# Designing a minibinder against an L-xylulose reductase-like protein

Target, an L-xylulose reductase-like sequence from jawed vertebrates: MTLVTRKYRLGNTVLAYCMSKSAIDQFTRCVALELASQQVRVNAVCPGVIITEVHKRAGLDEDQYAQFLEKCKVTHALGRPGEVEEVAHAIAFLASDAATFITGVNLPVDGGRHAMCPR

Starting binder, 90 residues: MSLMERLARDAKDFLEAALGFEDVSDSEPYRDPSGNEVDRVRLRSEDAELEVMMIKLPDGNFIIFIMLRDKDEGEWYLPTIVLVLADPAQ

The site combines a helical face, running roughly from target Tyr17 to Leu35, with a strand from target Arg41 to Pro47. The starting binder lays helix 1 along that face, while Ile66 and Leu68 of its strand 4 meet target Ile24 and Tyr17. Binder strand 5 pairs with the target strand through backbone hydrogen bonds and presents side chains to target Ile91, Leu94 and Ala95.

Every structure and outcome here is a computer prediction, and none has been measured in a laboratory. Each trial mutates the template, the best binder so far, which is initially the starting design.

## Trial 1

What does p.Ile66Arg do in binder strand 4?

Result: It is predicted to be strongly deleterious. Binder Ile66 rests against target Ile24, whereas the arginine variant cannot be placed reliably on the target. A long, charged side chain probably fits poorly against this nonpolar patch.

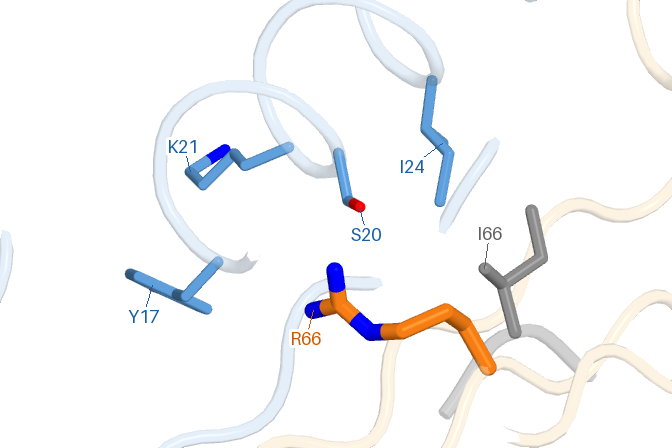
Binder p.Ile66Arg is shown with the old side chain gray, the new one orange, and target Tyr17, Ser20, Lys21 and Ile24 blue. Only one of the repeated predictions is pictured each time, with dashes for its possible hydrogen bonds; the text follows the consensus of the predictions, so the two can differ.

## Trial 2

How do the loop mutations p.Asp72Glu + p.Asp87Leu fare?

Result: The pair is predicted to be neutral. Binder position 72 loses its salt bridge to target Arg9. Position 87, previously peripheral, gains a backbone hydrogen bond to target Gln39 and nestles against Gln39, Arg41 and Thr100. Gains and losses may cancel, and the template stays.

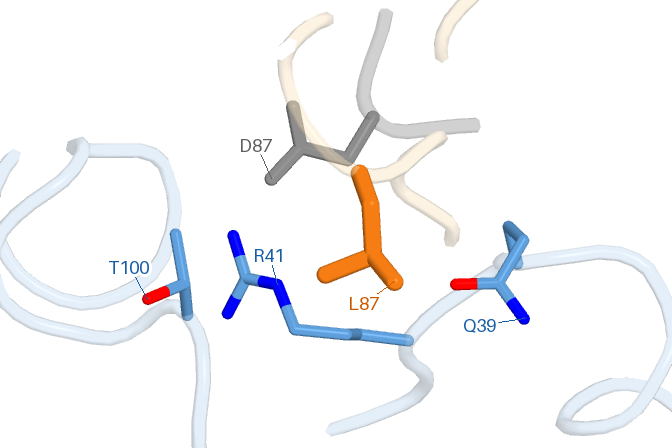
Binder p.Asp87Leu appears with target Gln39, Arg41 and Thr100.

## Trial 3

What follows from p.Arg6Glu + p.Ile81Val, in helix 1 and strand 5?

Result: The predicted effect is neutral. Binder Arg6 has only a glancing contact with target Glu34 to lose. Binder Val81 keeps the hydrogen bond to target Val45, which uses backbone atoms that both isoleucine and valine supply.

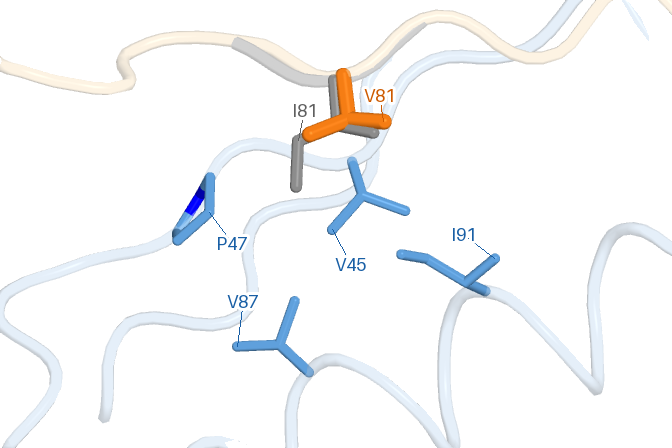
Target Val45, Pro47, Val87 and Ile91 are drawn around binder p.Ile81Val.

## Trial 4

What happens when p.Asp10Glu lengthens an acidic side chain in helix 1?

Result: This mutation is predicted to be neutral. Binder Asp10 only grazes target Phe27, while Glu10 brings its negative charge near target Glu34. Any repulsion seems too small to matter here.

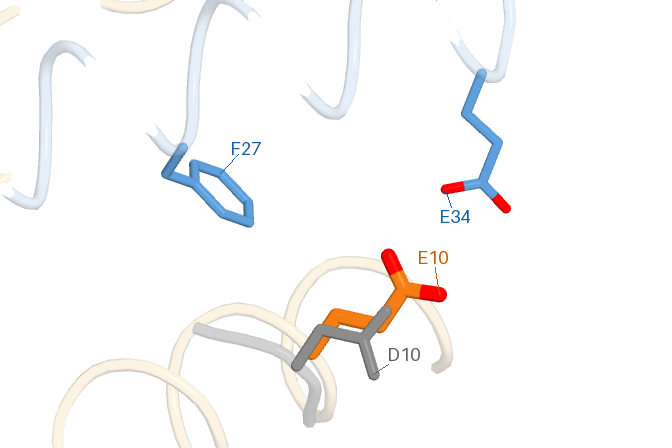
Binder p.Asp10Glu is shown beside target Phe27 and Glu34.

## Trial 5

How does p.Leu7Tyr + p.Ala11Trp + p.Leu83Gln + p.Ala86Tyr compare with the template?

Result: Together they are predicted to be neutral. In binder helix 1, Tyr7 keeps target Val31 and adds a hydrogen bond to target Glu34, while Trp11 stays against target Phe27. Binder loop residue Tyr86 gains target Val40, but binder Phe14 leaves target Ala23.

In strand 5, binder Gln83 loses target Leu94 yet still reaches Ile91 and hydrogen-bonds to its backbone. Glutamine may be long enough to stand in partly for leucine.

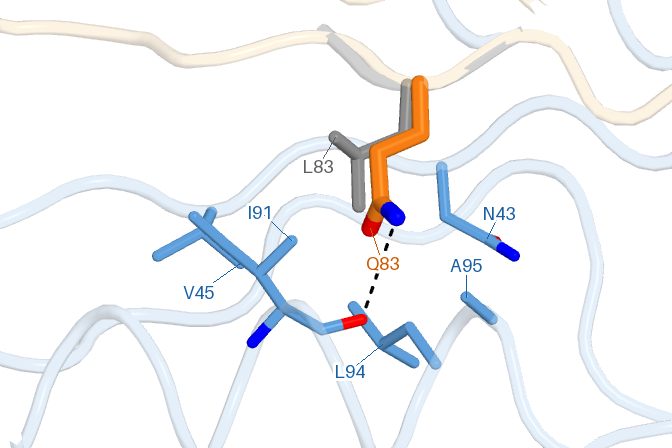
Binder p.Leu83Gln appears among target Asn43, Ile91, Leu94 and Ala95.

## Trial 6

What is the effect of p.Thr80Ile + p.Leu83Lys in strand 5?

Result: The prediction is strongly deleterious, with no dependable bound arrangement. In the template, binder Thr80 meets target Ile24, and binder Leu83 meets target Ile91 and Leu94. Extra bulk at 80 or a buried charge at 83 could be responsible; the trial cannot separate them.

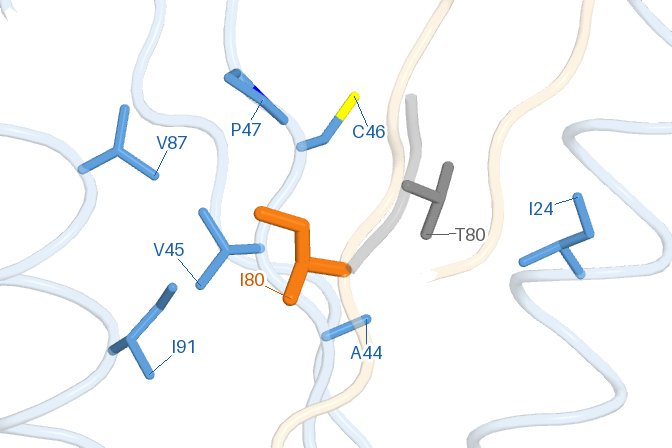
Binder p.Thr80Ile is drawn with target Ile24, Ala44, Val45 and Cys46.

## Trial 7

How does the loop mutation p.Asp47Gln affect the design?

Result: It is predicted to be neutral. Binder Asp47 contacts and hydrogen-bonds to target Asn12, whereas Gln47 merely brushes target Ala16. That hydrogen bond therefore appears dispensable.

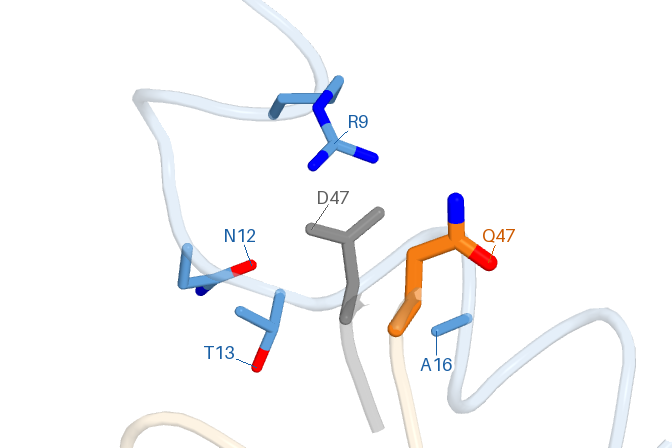
Target Arg9, Asn12, Thr13 and Ala16 accompany binder p.Asp47Gln.

## Trial 8

What comes of p.Phe14Ile + p.Asp70Ser, in helix 1 and strand 4?

Result: The pair is predicted to be beneficial and enters the template. Binder Phe14 lies against target Ala23, but Ile14 engages target Phe27 and Cys30. Binder Leu15 takes over the Ala23 contact, and binder Arg6 and Ile64 reach target Glu34 and Phe27, respectively. Binder Ser70 largely gives up aspartate's contact with target Thr13.

The smaller, branched isoleucine may let the helix seat more closely, although neither mutation is tested alone.

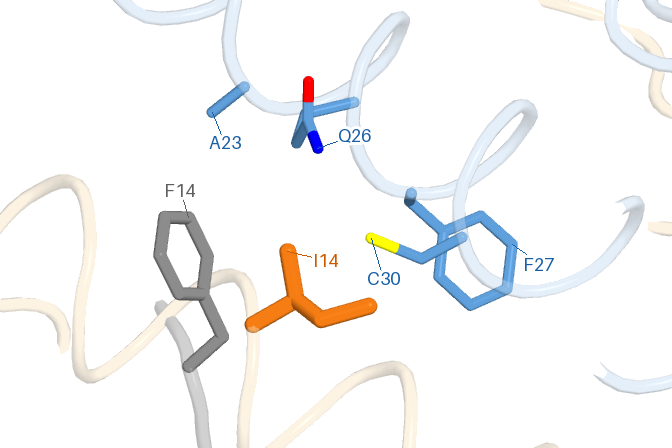
Binder p.Phe14Ile is shown with target Ala23, Gln26, Phe27 and Cys30.

## Trial 9

What does the charge reversal p.Asp10Arg do in helix 1?

Result: It is predicted to be neutral and is not retained. In this template, binder Asp10 touches target Val31 and sits near the like charge of target Glu34. Arg10 keeps Val31, adds target Phe27 and forms a salt bridge with Glu34. Binder Arg6 loses its own Glu34 contact, perhaps offsetting the gain.

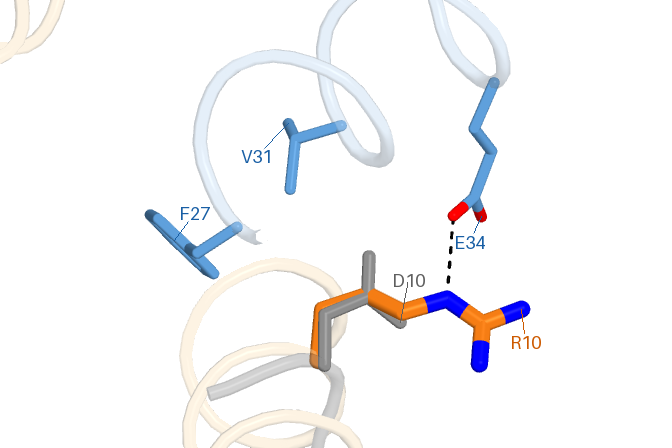
Binder p.Asp10Arg appears beside target Phe27, Val31 and Glu34.

## Trial 10

How does p.Leu85Asn fare in strand 5?

Result: The mutation is predicted to be deleterious. Binder position 85 stays paired with target Arg41 and now leans on it, but trades nonpolar contact with target Ala95 for a hydrogen bond to its backbone. Binder Arg6, Ile14 and Leu15 also lose target Glu34, Cys30 and Ala23, respectively. The new bond apparently does not repay these losses.

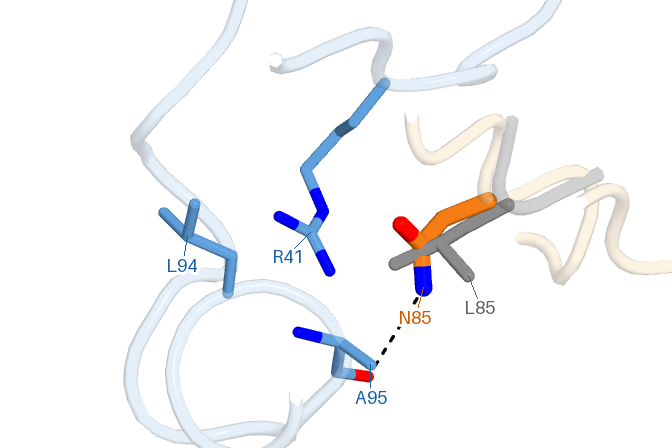
Target Arg41, Leu94 and Ala95 are drawn with binder p.Leu85Asn.

## Trial 11

What happens with p.Leu7Ala + p.Leu15Thr + p.Glu46Ala + p.Gln90Asn, spread over helix 1 and loops?

Result: This set is predicted to be strongly deleterious. Binder position 15 loses target Ala23, and position 90 loses its hydrogen bond to the backbone of target Gln38. Binder positions 7 and 46 have little contact before or after. Binder Ile14 also leaves target Phe27 and Cys30, suggesting a poorly seated helix, though no single mutation can be blamed.

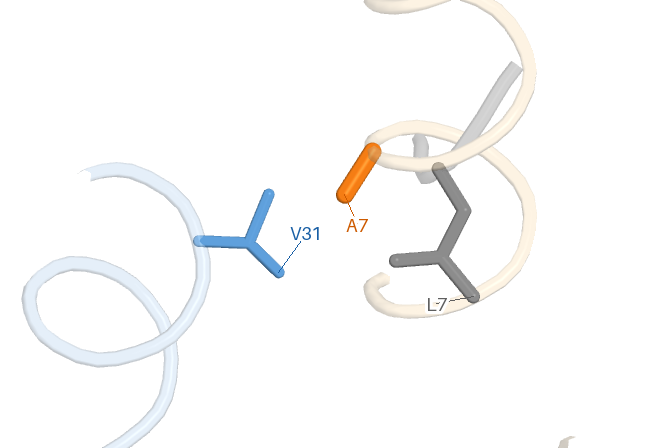
Binder p.Leu7Ala is shown near target Val31.

## Trial 12

What is the effect of p.Leu83Thr in strand 5?

Result: A strongly deleterious effect is predicted. Binder Thr83 preserves backbone pairing with target Asn43 but loses leucine's contact with target Ile91, and helix 1 sheds contacts too. Threonine is probably too short, which would fit the tolerance of the longer glutamine in trial 5.

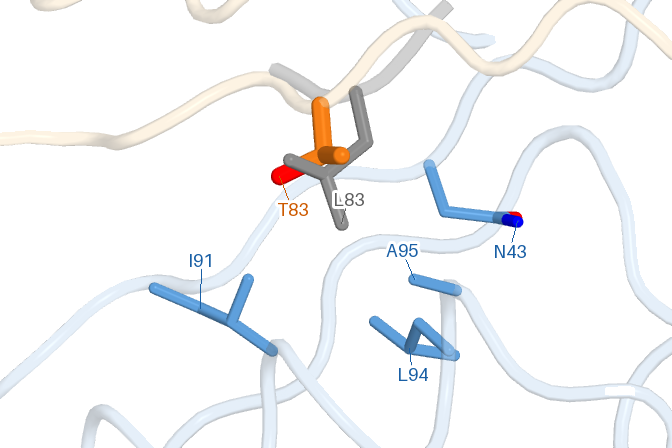
Binder p.Leu83Thr appears with target Asn43, Ile91, Leu94 and Ala95.

## Trial 13

How does the strand 5 pair p.Ile81Val + p.Leu83Thr fare?

Result: It is predicted to be strongly deleterious. Both positions keep their backbone bonds, and binder Val81 picks up target Ile91 as position 83 loses it. The binder shifts, however, and helix 1 loses contacts with target Ala23, Cys30 and Glu34. Touching Ile91 from position 81 seems no substitute for a suitable side chain at 83.

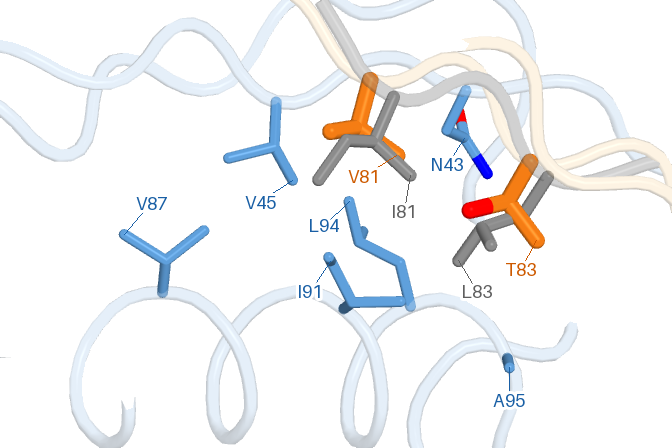
Binder p.Ile81Val + p.Leu83Thr is drawn with target Asn43, Val45, Ile91 and Leu94.

## Trial 14

What follows when p.Asp47Glu extends a loop side chain?

Result: The change is predicted to be neutral. Binder Asp47 only skims target Tyr8 in this template, while Glu47 reaches target Asn12 and Ala16. Binder Arg6 and Ala11 lose target Glu34 and Phe27. As with glutamine, altering this loop's contacts seems to matter little.

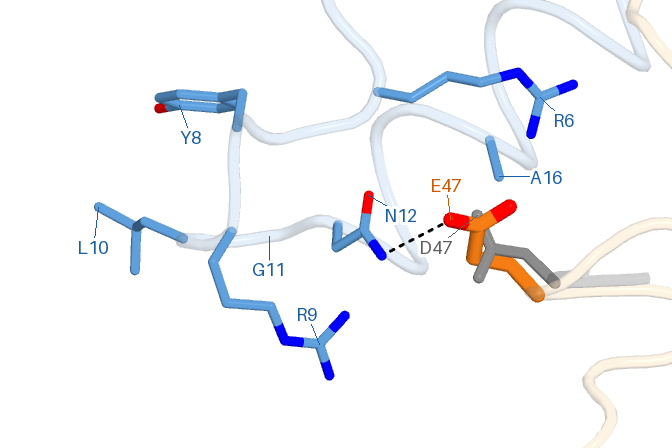
Target Tyr8, Arg9, Asn12 and Ala16 are among the residues shown with binder p.Asp47Glu.

## Trial 15

What does p.Leu7Tyr do by itself in helix 1?

Result: It is predicted to be deleterious. Binder Leu7 scarcely meets the target, whereas Tyr7 lies against target Val31 and Glu34 and hydrogen-bonds to the latter. Yet the binder moves, and its Arg6, Ile14 and Leu15 lose contacts. The ring, tolerated among other mutations in trial 5, may conflict with how this template seats its helix.

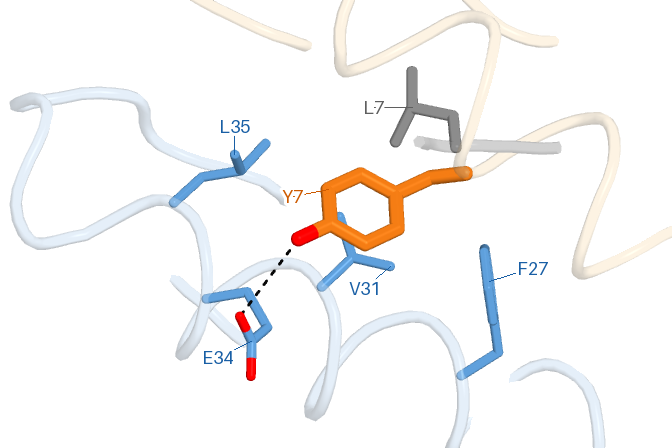
Binder p.Leu7Tyr is shown with target Phe27, Val31, Glu34 and Leu35.

## Trial 16

How does p.Ala11Glu + p.Tyr77Gln, in helix 1 and strand 5, affect the design?

Result: The predicted effect is deleterious. Binder Glu11 keeps target Phe27 and adds Ala23, while binder Gln77 retains little of tyrosine's contact with target Tyr17. The binder repositions, and its Ile14 leaves Phe27. A charge on the nonpolar face, the missing ring, or both could account for this.

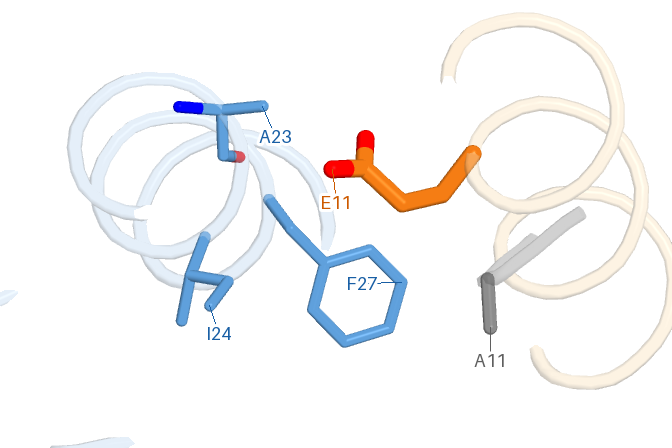
Binder p.Ala11Glu appears beside target Ala23, Ile24 and Phe27.

## Trial 17

What comes of p.Asp10Arg + p.Leu78Ile + p.Pro79Glu + p.Leu85Asn, in helix 1 and strand 5?

Result: The combination is predicted to be beneficial, and all four mutations join the template. Where binder Pro79 hardly engages, Glu79 forms a salt bridge with target Lys21 and a hydrogen bond with target Tyr17, which binder Tyr77 releases. Binder Arg10 bridges to target Glu34, binder Asn85 bonds to the backbone of target Ala95, and binder position 78 remains peripheral.

Alone, p.Asp10Arg is neutral and p.Leu85Asn deleterious, so the gain probably involves position 78 or 79, or an interplay among the mutations.

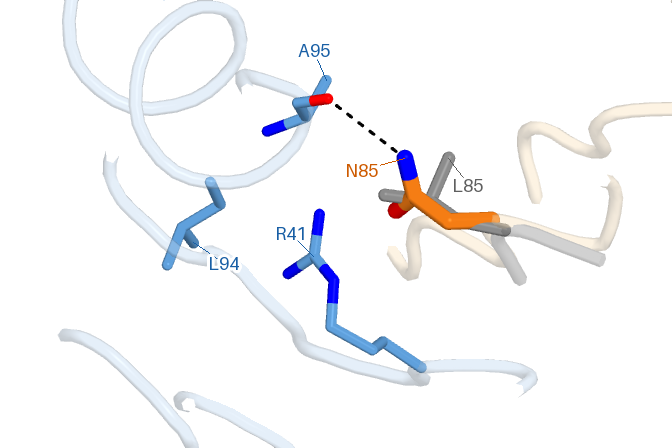
Binder p.Leu85Asn is shown beside target Arg41, Leu94 and Ala95.

## Trial 18

How does p.Leu7Lys + p.Arg10Glu + p.Glu75Lys + p.Leu83Ala compare with the template?

Result: These mutations are predicted to be strongly deleterious together. The salt bridge to target Glu34 passes from binder position 10 to Lys7, and loop position 75 stays out of contact. Binder Ala83 keeps its backbone bond but loses target Ile91 and Leu94. The binder shifts, disengaging its Ile14 and Leu15. Shortening position 83 is a plausible cause given trial 12, but is not isolated here.

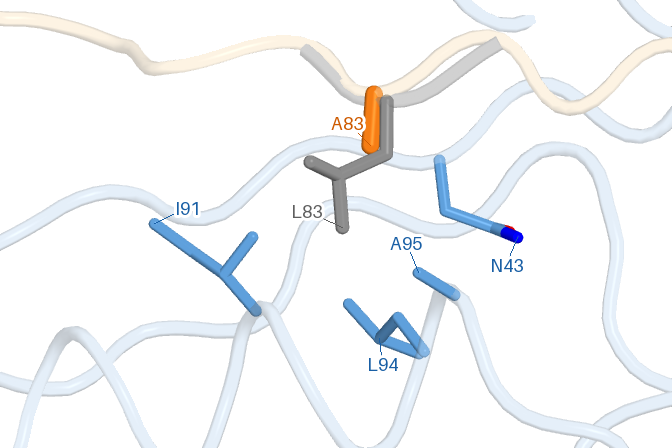
Target Asn43, Ile91, Leu94 and Ala95 are drawn around binder p.Leu83Ala.

## Trial 19

What is the effect of p.Thr80Ala in strand 5?

Result: It is predicted to be beneficial and is carried forward. Binder Ala80 touches target Ile24 as threonine does, while binder Ile14 gains target Gln26 and binder Ala18 gains target Ala23. A smaller, nonpolar side chain may let the surfaces settle closer. Binder Glu79 loses its hydrogen bond to target Tyr17 and its packing against Lys21, so neither appears essential.

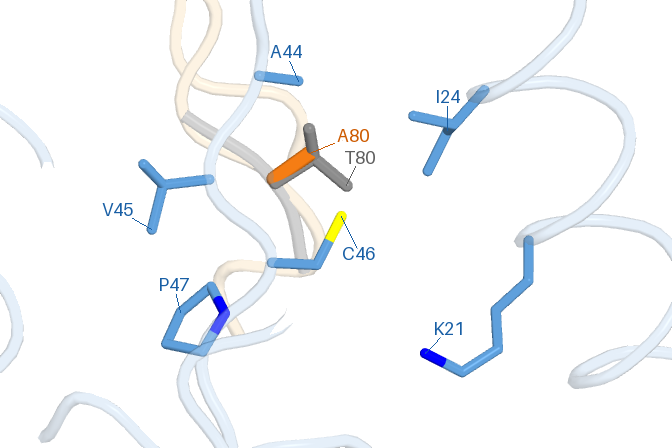
Binder p.Thr80Ala appears with target Lys21, Ile24, Ala44 and Cys46.

## The final design and what the target wants

The best design comes from trial 19 and carries p.Asp10Arg + p.Phe14Ile + p.Asp70Ser + p.Leu78Ile + p.Pro79Glu + p.Thr80Ala + p.Leu85Asn. Relative to the start, this set is predicted to be strongly beneficial, and the interface is modelled with confidence.

Final binder: MSLMERLARRAKDILEAALGFEDVSDSEPYRDPSGNEVDRVRLRSEDAELEVMMIKLPDGNFIIFIMLRSKDEGEWYIEAIVLVNADPAQ

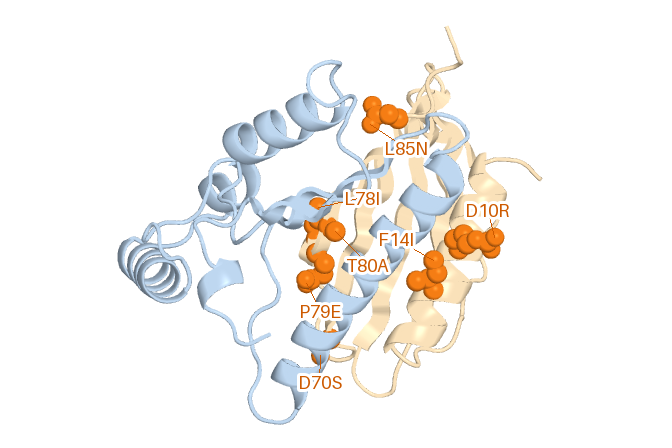
The final complex shows the target in pale blue and the binder in pale orange, with side chains that differ from the start as orange spheres.

The predictions favor a binder strand whose positions 81, 83 and 85 pair with the backbone of target Val45, Asn43 and Arg41. Pairing alone appears insufficient: binder position 83 needs the reach of leucine toward target Ile91 and Leu94, although glutamine is tolerated in one combination. Alanine is preferred to threonine at binder position 80, and nonpolar isoleucine to arginine at 66, both facing target Ile24.

They also favor a closely seated helix, with binder Ile14, Leu15, Ala18 and Leu19 covering the target face from Met19 to Cys30. Every deleterious trial after Ile14 is introduced removes some of its contacts. Binder Arg6 and Arg10 complement target Glu34, though adding Arg10 alone brings no predicted gain, and the loop mutations at 47, 72 and 87 make little difference.

The predictions argue against a charge at binder position 66, a short side chain at 83 and, less certainly, a charge at 11 or 83. They also discourage gaining a hydrogen bond at the expense of helix packing, as binder Tyr7 and Asn85 each do when introduced alone.